User: The target is the molybdopterin synthase sulfur carrier subunit from Caldisphaera.

Target sequence: MKIKILMLGTLYLITKHFENIVDFDFEPKLIDVINYIINKHPEIKNQIINNEKLLDNLSILVNGREYRYINEGLNLILKDGDTVAIVPPAGGGIFIQ

Starting nanobody, numbered sequentially along the chain: QVQLVESGGGLVQAGGSLRLSCAASGRTDSIYALGWFRQAPGKEREFVAAIYRLVAASYYADSVKGRFTISRDNAKNTVYLQMNSLKPEDTAVYYCAALINSDSSPLSERSYDYWGQGTQVTVSS

Predicted complex (target, then binder):
């Protein structure tokens, strides 16, 4: 299952990676993708979590829709070809259309 | 590279509780997820519970949901399995396991790279 991951704003500046396509060997939930990104890019950990909890002002978009407006939230099961965009608070407005 | 040591197993009456511990050592910063599996006599090893190391998110087998709770203490590199309302069907050797590859399922036994030696849990009727 292929998931496209966009790291926007300061995440791009830190990682030097804008887009990653990840082939999961299972059907990931949104929270699985978030754990993947932090594990792959430990340098951005503090931009995403504090005390093992997602930052309140972090935006996570699934196909352009913010996860807080999705009924399943972080438990949303993703589909092949879905796009997950992660937008930190300081740089989010610049990269969101 | 990762070493896992389980403890806390024993004999308990049905309806009772036990808490299992799994201490991780070595390259613990490489651990993506920690899991508990169990194997009853004459059965295949089955998934029980798993938890991510960095963001607290947990998975449970349907047979244990609402009775078992997985938790972790990252400062101690230790994962716990709190087992409540134990049944004779929970009798098994319980194994702790560590998953390194972040694109693999934490529910699949085949995803896990390092295994503990196991601890026996026996639930009497």
């Amino acid at each position: 299952m292929k998931i496209k991951i966009l790291m926007l704003g300061t995440l791009y500046l830190i990682t030097k990676h804008f887009e990653n396509i990840v082939d999961f060997d299972f059907e990931p939930k949104l929270i699985d993708v978030i754990n993947y990104i932090i594990n792959k890019h430990p340098e951005i950990k503090n931009q995403i979590i504090n005390n093992e909890k997602l930052l309140d002002n972090l935006s996570i978009l699934v196909n352009g829709r913010e996860y807080r407006y999705i009924n399943e939230g972080l438990n949303l099961i993703l589909k092949d070809g879905d796009t997950v965009a992660i937008v930190p608070p300081a740089g989010g407005g610049i990269f969101i259309q | 590279q990762v070493q896992l040591v389980e403890s806390g197993g024993g004999l308990v009456q049905a309806g009772g509780s036990l808490r299992l511990s799994c201490a991780a050592s070595g390259r613990t910063d490489s651990i993506y997820a920690l899991g508990w599996f169990r194997q009853a006599p004459g059965k295949e090893r089955e998934f029980v519970a798993a938890i991510y190391r960095l963001v607290a998110a947990s998975y449970y087998a349907d047979s244990v949901k609402g009775r078992f709770t997985i938790s972790r203490d990252n400062a101690k590199n230790t994962v716990y399995l709190q087992m409540n309302s134990l049944k004779p069907e929970d009798t098994a050797v319980y194994y702790c396991a560590a998953l390194i590859n972040s694109d693999s399922s934490p529910l699949s036994e085949r995803s896990y790279d390092y295994w503990g030696q196991g601890t026996q849990v026996t639930v009497s009727s």

Expert: All structures and changes in binding described here are computed predictions, not measurements.

User: If we swap in Y52→F/S102→F, does the binder's predicted hold on the target change?

Expert: Yes, it loses much of its hold, so the starting design remains the template. Originally, Y52 in CDR2 hydrogen-bonds to target D32, and S102 in CDR3 to target N39. Phenylalanine can make neither bond, but the variant has no reliable pose, so the cause is uncertain.

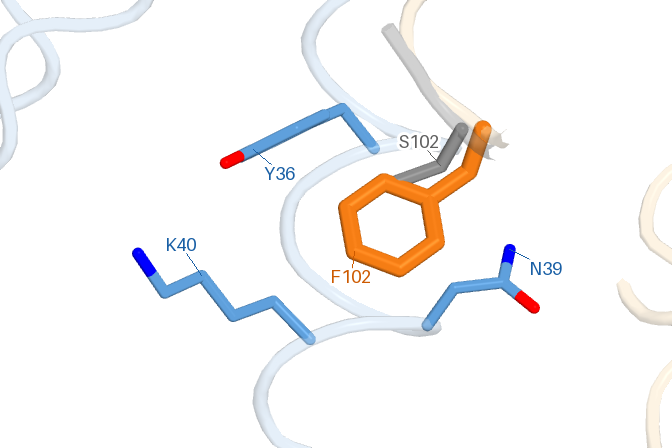
S102→F beside target Y36, N39 and K40, with the old side chain gray, the new one orange and the target blue. Here and below, any dashes link polar atoms that lie close in one sampled model; the text goes by what most predictions agree on, which may be fewer bonds.

User: Y32→R/Y59→A/S104→G would impair predicted recognition of the target. True?

Expert: True, severely. In the template, Y32 in CDR1 lies against target N35, Y36 and N39, while Y59 and S104 hydrogen-bond to target D32 and D25. Replacing all three plausibly removes too much support, though the variant cannot be placed with confidence.

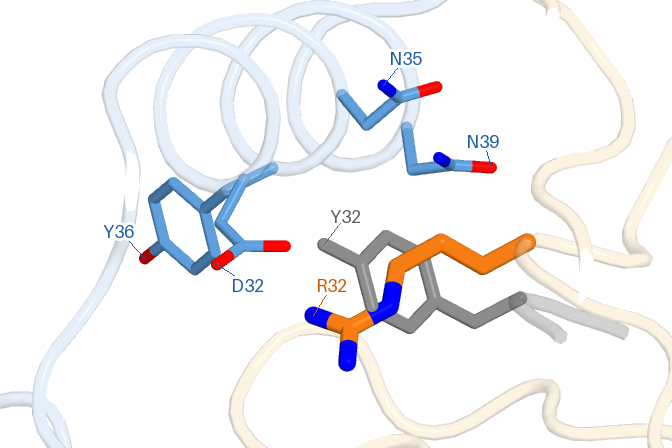
Y32→R beside target D32, N35, Y36 and N39.

User: Is the binder expected to be worse than the template after A56→N/S104→Y?

Expert: Yes, it is expected to bind worse. A56 only grazes target E52, and S104 hydrogen-bonds to target D25. Both replacements are bulkier, but without a trustworthy pose their effects are unclear.

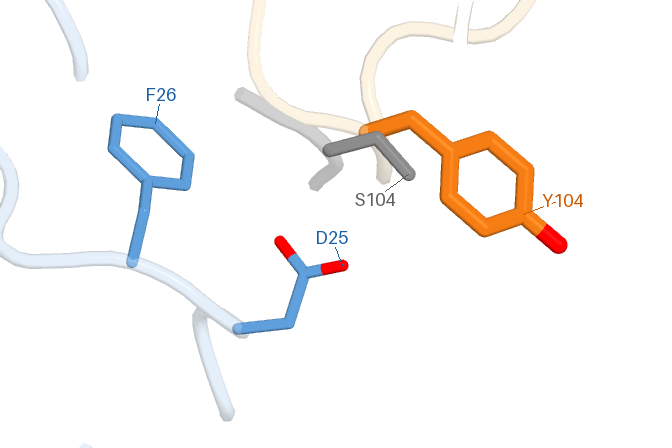
S104→Y beside target D25 and F26.

User: Is predicted binding worse or better with D103→T/S104→K?

Expert: Much better, and this becomes the template. T103 keeps the backbone-to-backbone hydrogen bond with target D25 and adds packing against target F24 and Y36. K104 rests against that aspartate instead of hydrogen-bonding to it. Removing a negative charge and adding a positive one probably suits this acidic stretch, although no salt bridge appears and neither mutation is tested alone.

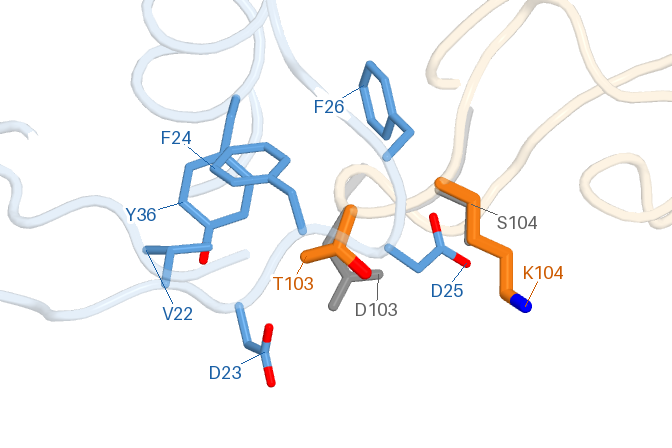
D103→T/S104→K beside target F24, D25, F26 and Y36.

User: Does swapping in V55→L/A57→S/T103→V alter the modelled hold?

Expert: Yes, it holds on better, and all three mutations carry forward. The longer L55 keeps valine's contacts with target I31 and N35 and also reaches target K53 and L54. S57 settles against target I31 and hydrogen-bonds to target N35. V103 makes the same contacts as threonine, so the gain likely comes from CDR2.

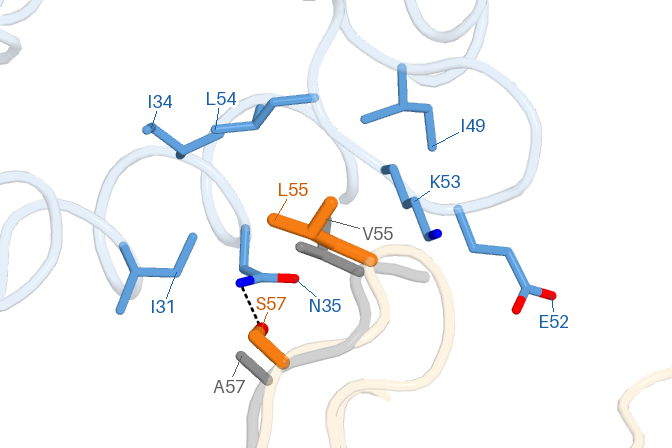
V55→L/A57→S beside target I31, N35, K53 and L54.

User: A56→V/S105→Y would impair predicted recognition. True?

Expert: True. V56 keeps alanine's contacts with target E52, while Y105 still touches target F26 and adds a backbone hydrogen bond to target D25. However, binder S57 loses its contacts with target I31 and N35, suggesting that the added bulk shifts CDR2.

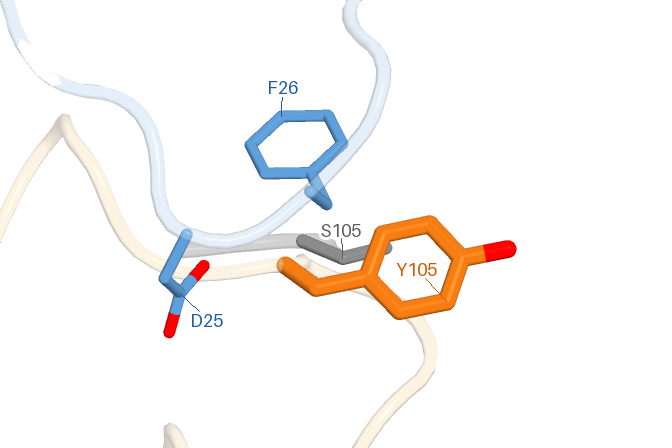
S105→Y beside target D25 and F26.

User: Does K104→I/P106→I make a worse predicted binder than the template?

Expert: Yes, it does. I104 sits closer against target D25 but has no positive charge, and I106 gives up proline's contact with target F26. Binder Y32 also loses a hydrogen bond to the target backbone. Proline's rigid ring may help hold CDR3 in place.

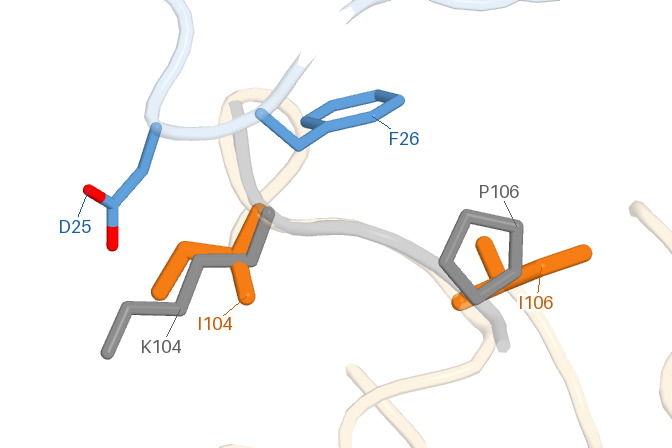
K104→I/P106→I beside target D25 and F26.

User: Is computed binding worse or better with Y32→N/Y52→L/S105→H?

Expert: Worse. N32 trades tyrosine's broad contact with the target helix for a hydrogen bond to target N39. L52 still packs there but cannot hydrogen-bond to target D32, and H105 adds a backbone bond to target D25. Binder A56 and S57 also lose hydrogen bonds, so no single cause stands out.

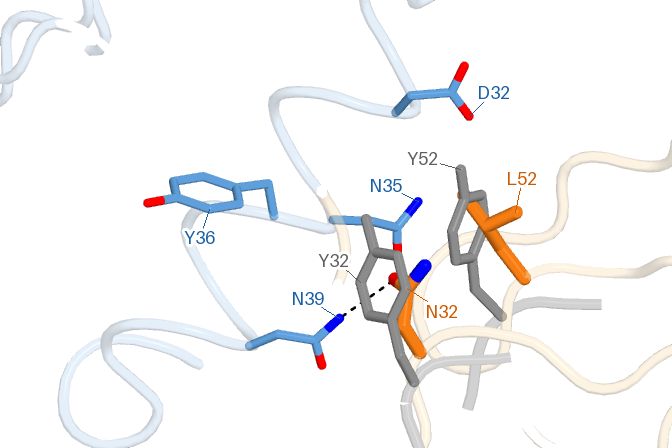
Y32→N/Y52→L beside target D32, N35, Y36 and N39.

User: With L54→M/A56→Y/S105→L swapped in, is the predicted hold any different?

Expert: Yes, it is far weaker. M54 extends beyond target I38 to K45, while Y56 and L105 keep their predecessors' contacts with target E52 and F26. Yet binder S57 comes away from target I31 and N35, and Y59 from target K29. Larger side chains again appear to unseat CDR2.

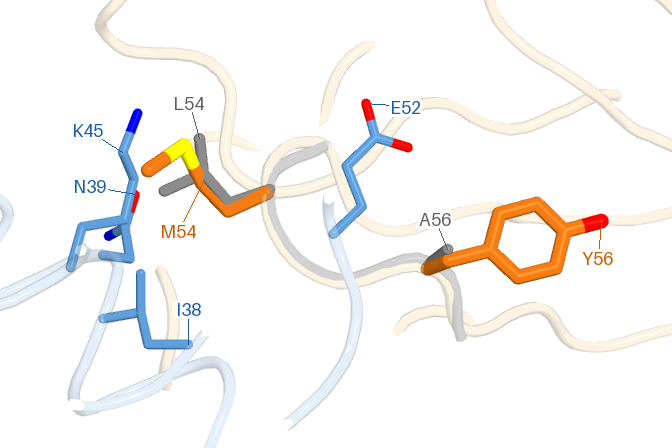
L54→M/A56→Y beside target I38, K45 and E52.

User: A56→S/S57→G would impair modelled recognition. True?

Expert: True. S56 gains a hydrogen bond to the backbone of target E52, and binder L55 gains some packing. But glycine has no side chain to replace S57's contacts with target I31 and N35, a loss that probably outweighs those gains.

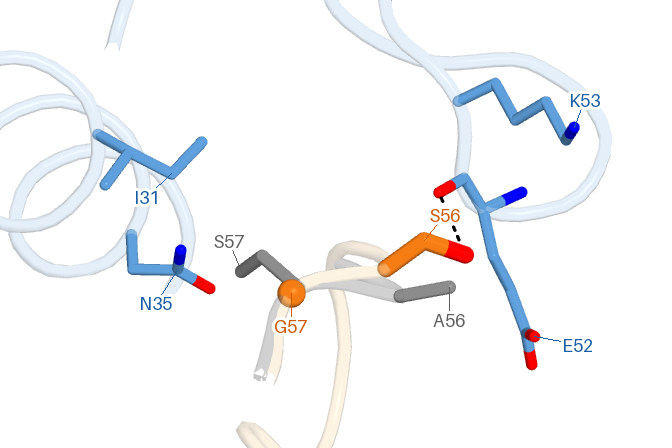
A56→S/S57→G beside target I31, N35 and E52.

User: Should we expect a worse binder than the template after A56→G/S102→T/V103→A?

Expert: Yes, it is predicted to bind worse. G56 loses the backbone hydrogen bond to target E52, perhaps because glycine loosens the loop. T102 adds contact with target N39, while A103 keeps valine's partners, target F24, D25 and Y36, but offers less surface to bury.

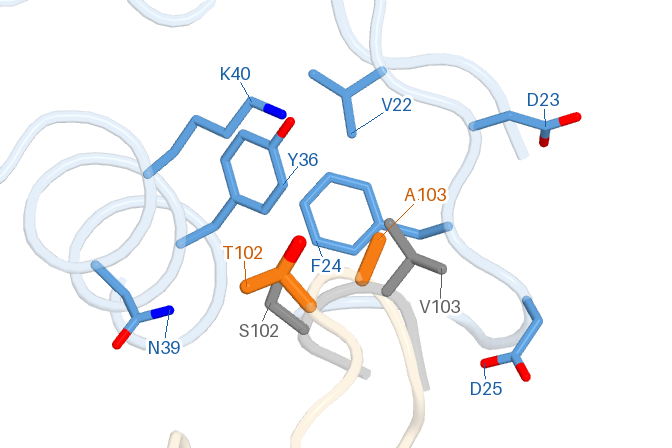
S102→T/V103→A beside target F24, D25, Y36 and N39.

User: Is predicted binding worse or better with Y52→S/N101→D/V103→T?

Expert: Better, making this the template. S52 hydrogen-bonds to target N35, where tyrosine bonded to target D32. Binder L54 gains contact with target N35 and N39, and L55 with target I34, although binder Y32 leaves target Y36. Position 101 has no stable target contact before or after, and T103 matches valine's contacts. The smaller serine may let CDR2 settle differently, but it is not tested alone.

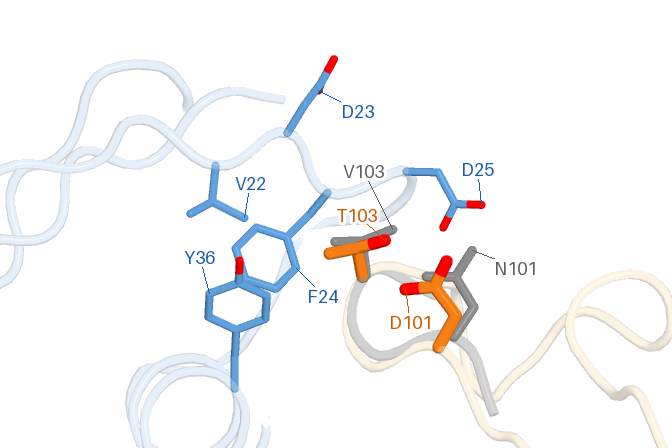
N101→D/V103→T, shown with target F24, D25 and Y36.

User: If we swap in Y32→N/K104→M/P106→V, does the computed hold change?

Expert: Yes, it weakens. N32 replaces tyrosine's packing and its bond to the target backbone with a hydrogen bond to target N39. M104 touches target D25 without lysine's charge, and V106 loses target F26, as isoleucine did. CDR2 also sheds hydrogen bonds to target K29 and D32, so several losses may add up.

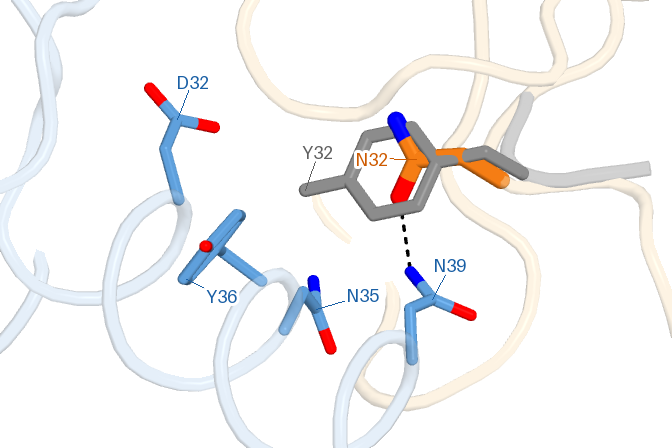
Y32→N beside target D32, N35, Y36 and N39.

User: S57→F/Y59→S/K104→G would impair predicted recognition. True?

Expert: True, by a wide margin. In this template S57 hydrogen-bonds to target K29 and D32, and Y59 lies against both while also bonding to the aspartate. F57 retains only contact with target I31, and S59 makes no lasting contact. G104 hardly reaches target D25, and binder D101 now sits near that like charge, probably adding repulsion.

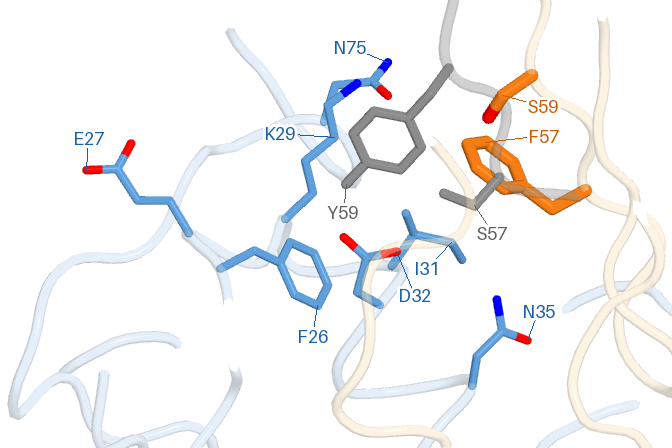
S57→F/Y59→S beside target K29, I31, D32 and N35.

User: Is the binder modelled as worse than the template after L55→F/K104→R/S105→G?

Expert: Yes, far worse. F55 touches more target residues, including I38 and E52, but loses leucine's backbone hydrogen bond to target N35. Binder S57 and S58 lose their bonds to target K29, suggesting that the ring displaces the loop. R104 still lies against target D25, while G105 loses contact with target F26.

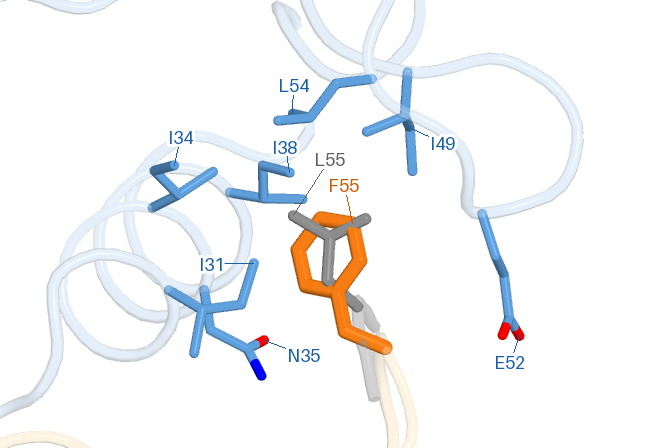
L55→F beside target I31, I34, N35, I38 and I49.

User: Is expected binding worse or better with Y32→N/S57→V/Y59→R?

Expert: Neither; it is about the same, so the template stays. N32 again trades packing for a bond to target N39, and V57 keeps target I31 but loses serine's hydrogen bonds. R59 replaces tyrosine's contacts with a salt bridge to target D32, which may offset those losses.

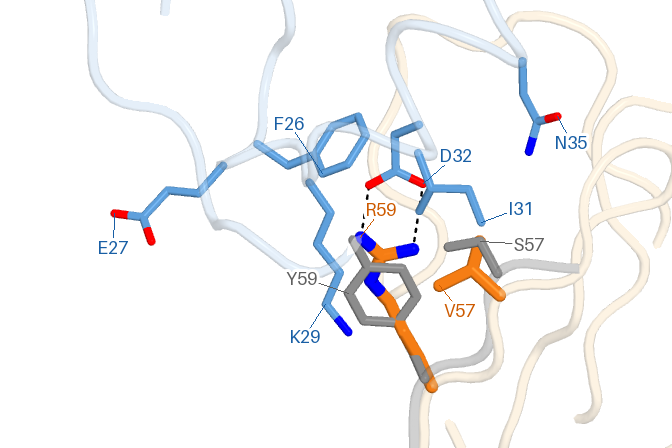
S57→V/Y59→R beside target K29, I31 and D32.

User: Does swapping in Y32→H/L54→H/S57→I change the predicted hold?

Expert: Yes, it loses a great deal. H32 keeps only target N35, and H54 only target I38, so both lose target N39. I57 touches target K29 and I31 without serine's hydrogen bonds, and binder Y59 loses its packing too. No new interaction appears to compensate.

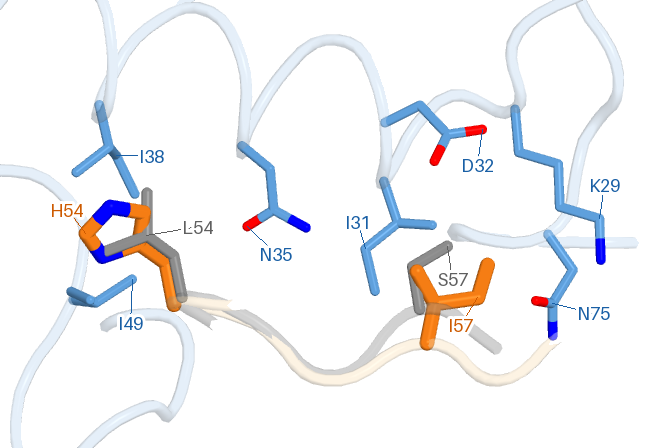
L54→H/S57→I beside target K29, I31, D32 and I38.

User: Which design is best overall, and what does this target want?

Expert: The best is the last template, which carries Y52→S/V55→L/A57→S/N101→D/D103→T/S104→K. It has a confidently modelled interface and is predicted to bind far better than the start.

Its sequence is: QVQLVESGGGLVQAGGSLRLSCAASGRTDSIYALGWFRQAPGKEREFVAAISRLLASSYYADSVKGRFTISRDNAKNTVYLQMNSLKPEDTAVYYCAALIDSTKSPLSERSYDYWGQGTQVTVSS

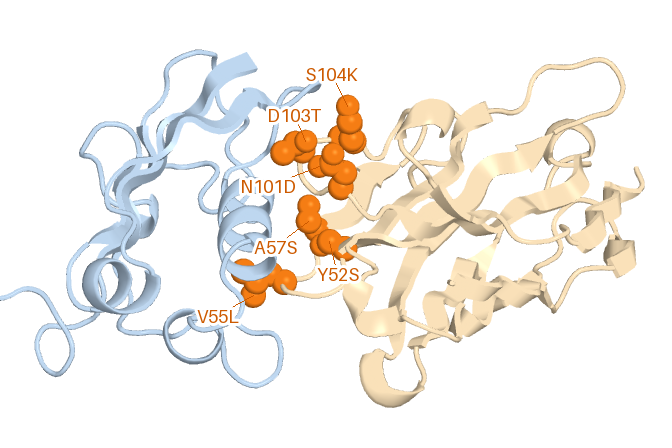
The final complex, with the target pale blue, the binder pale orange and the side chains that differ from the start as orange spheres.

The predictions favor a close-fitting CDR2, though mutations always come in groups and individual preferences are inferred. Binder L54 covers target I38, and L55 fills the hydrophobic patch around target I31, I34 and I49. Small polar serines at 52 and 57 hydrogen-bond to target N35, K29 and D32, with alanine kept at 56. Binder 59 should engage target D32 through tyrosine or possibly arginine. Binder Y32 lies along the same helix, while framework R72 and N74 hold target E52.

In CDR3, the predictions favor threonine or valine at 103, packed against target F24 and Y36 and backbone-bonded to target D25. Lysine suits 104 beside that aspartate, serine suits 102 near target N39, and S105 and P106 rest against target F26.

They argue against aromatic rings at binder 55–57, glycine at interface positions, replacing P106, and negative charge close to target D25. Extra contact at one position tends not to help when neighboring residues lose their hydrogen bonds.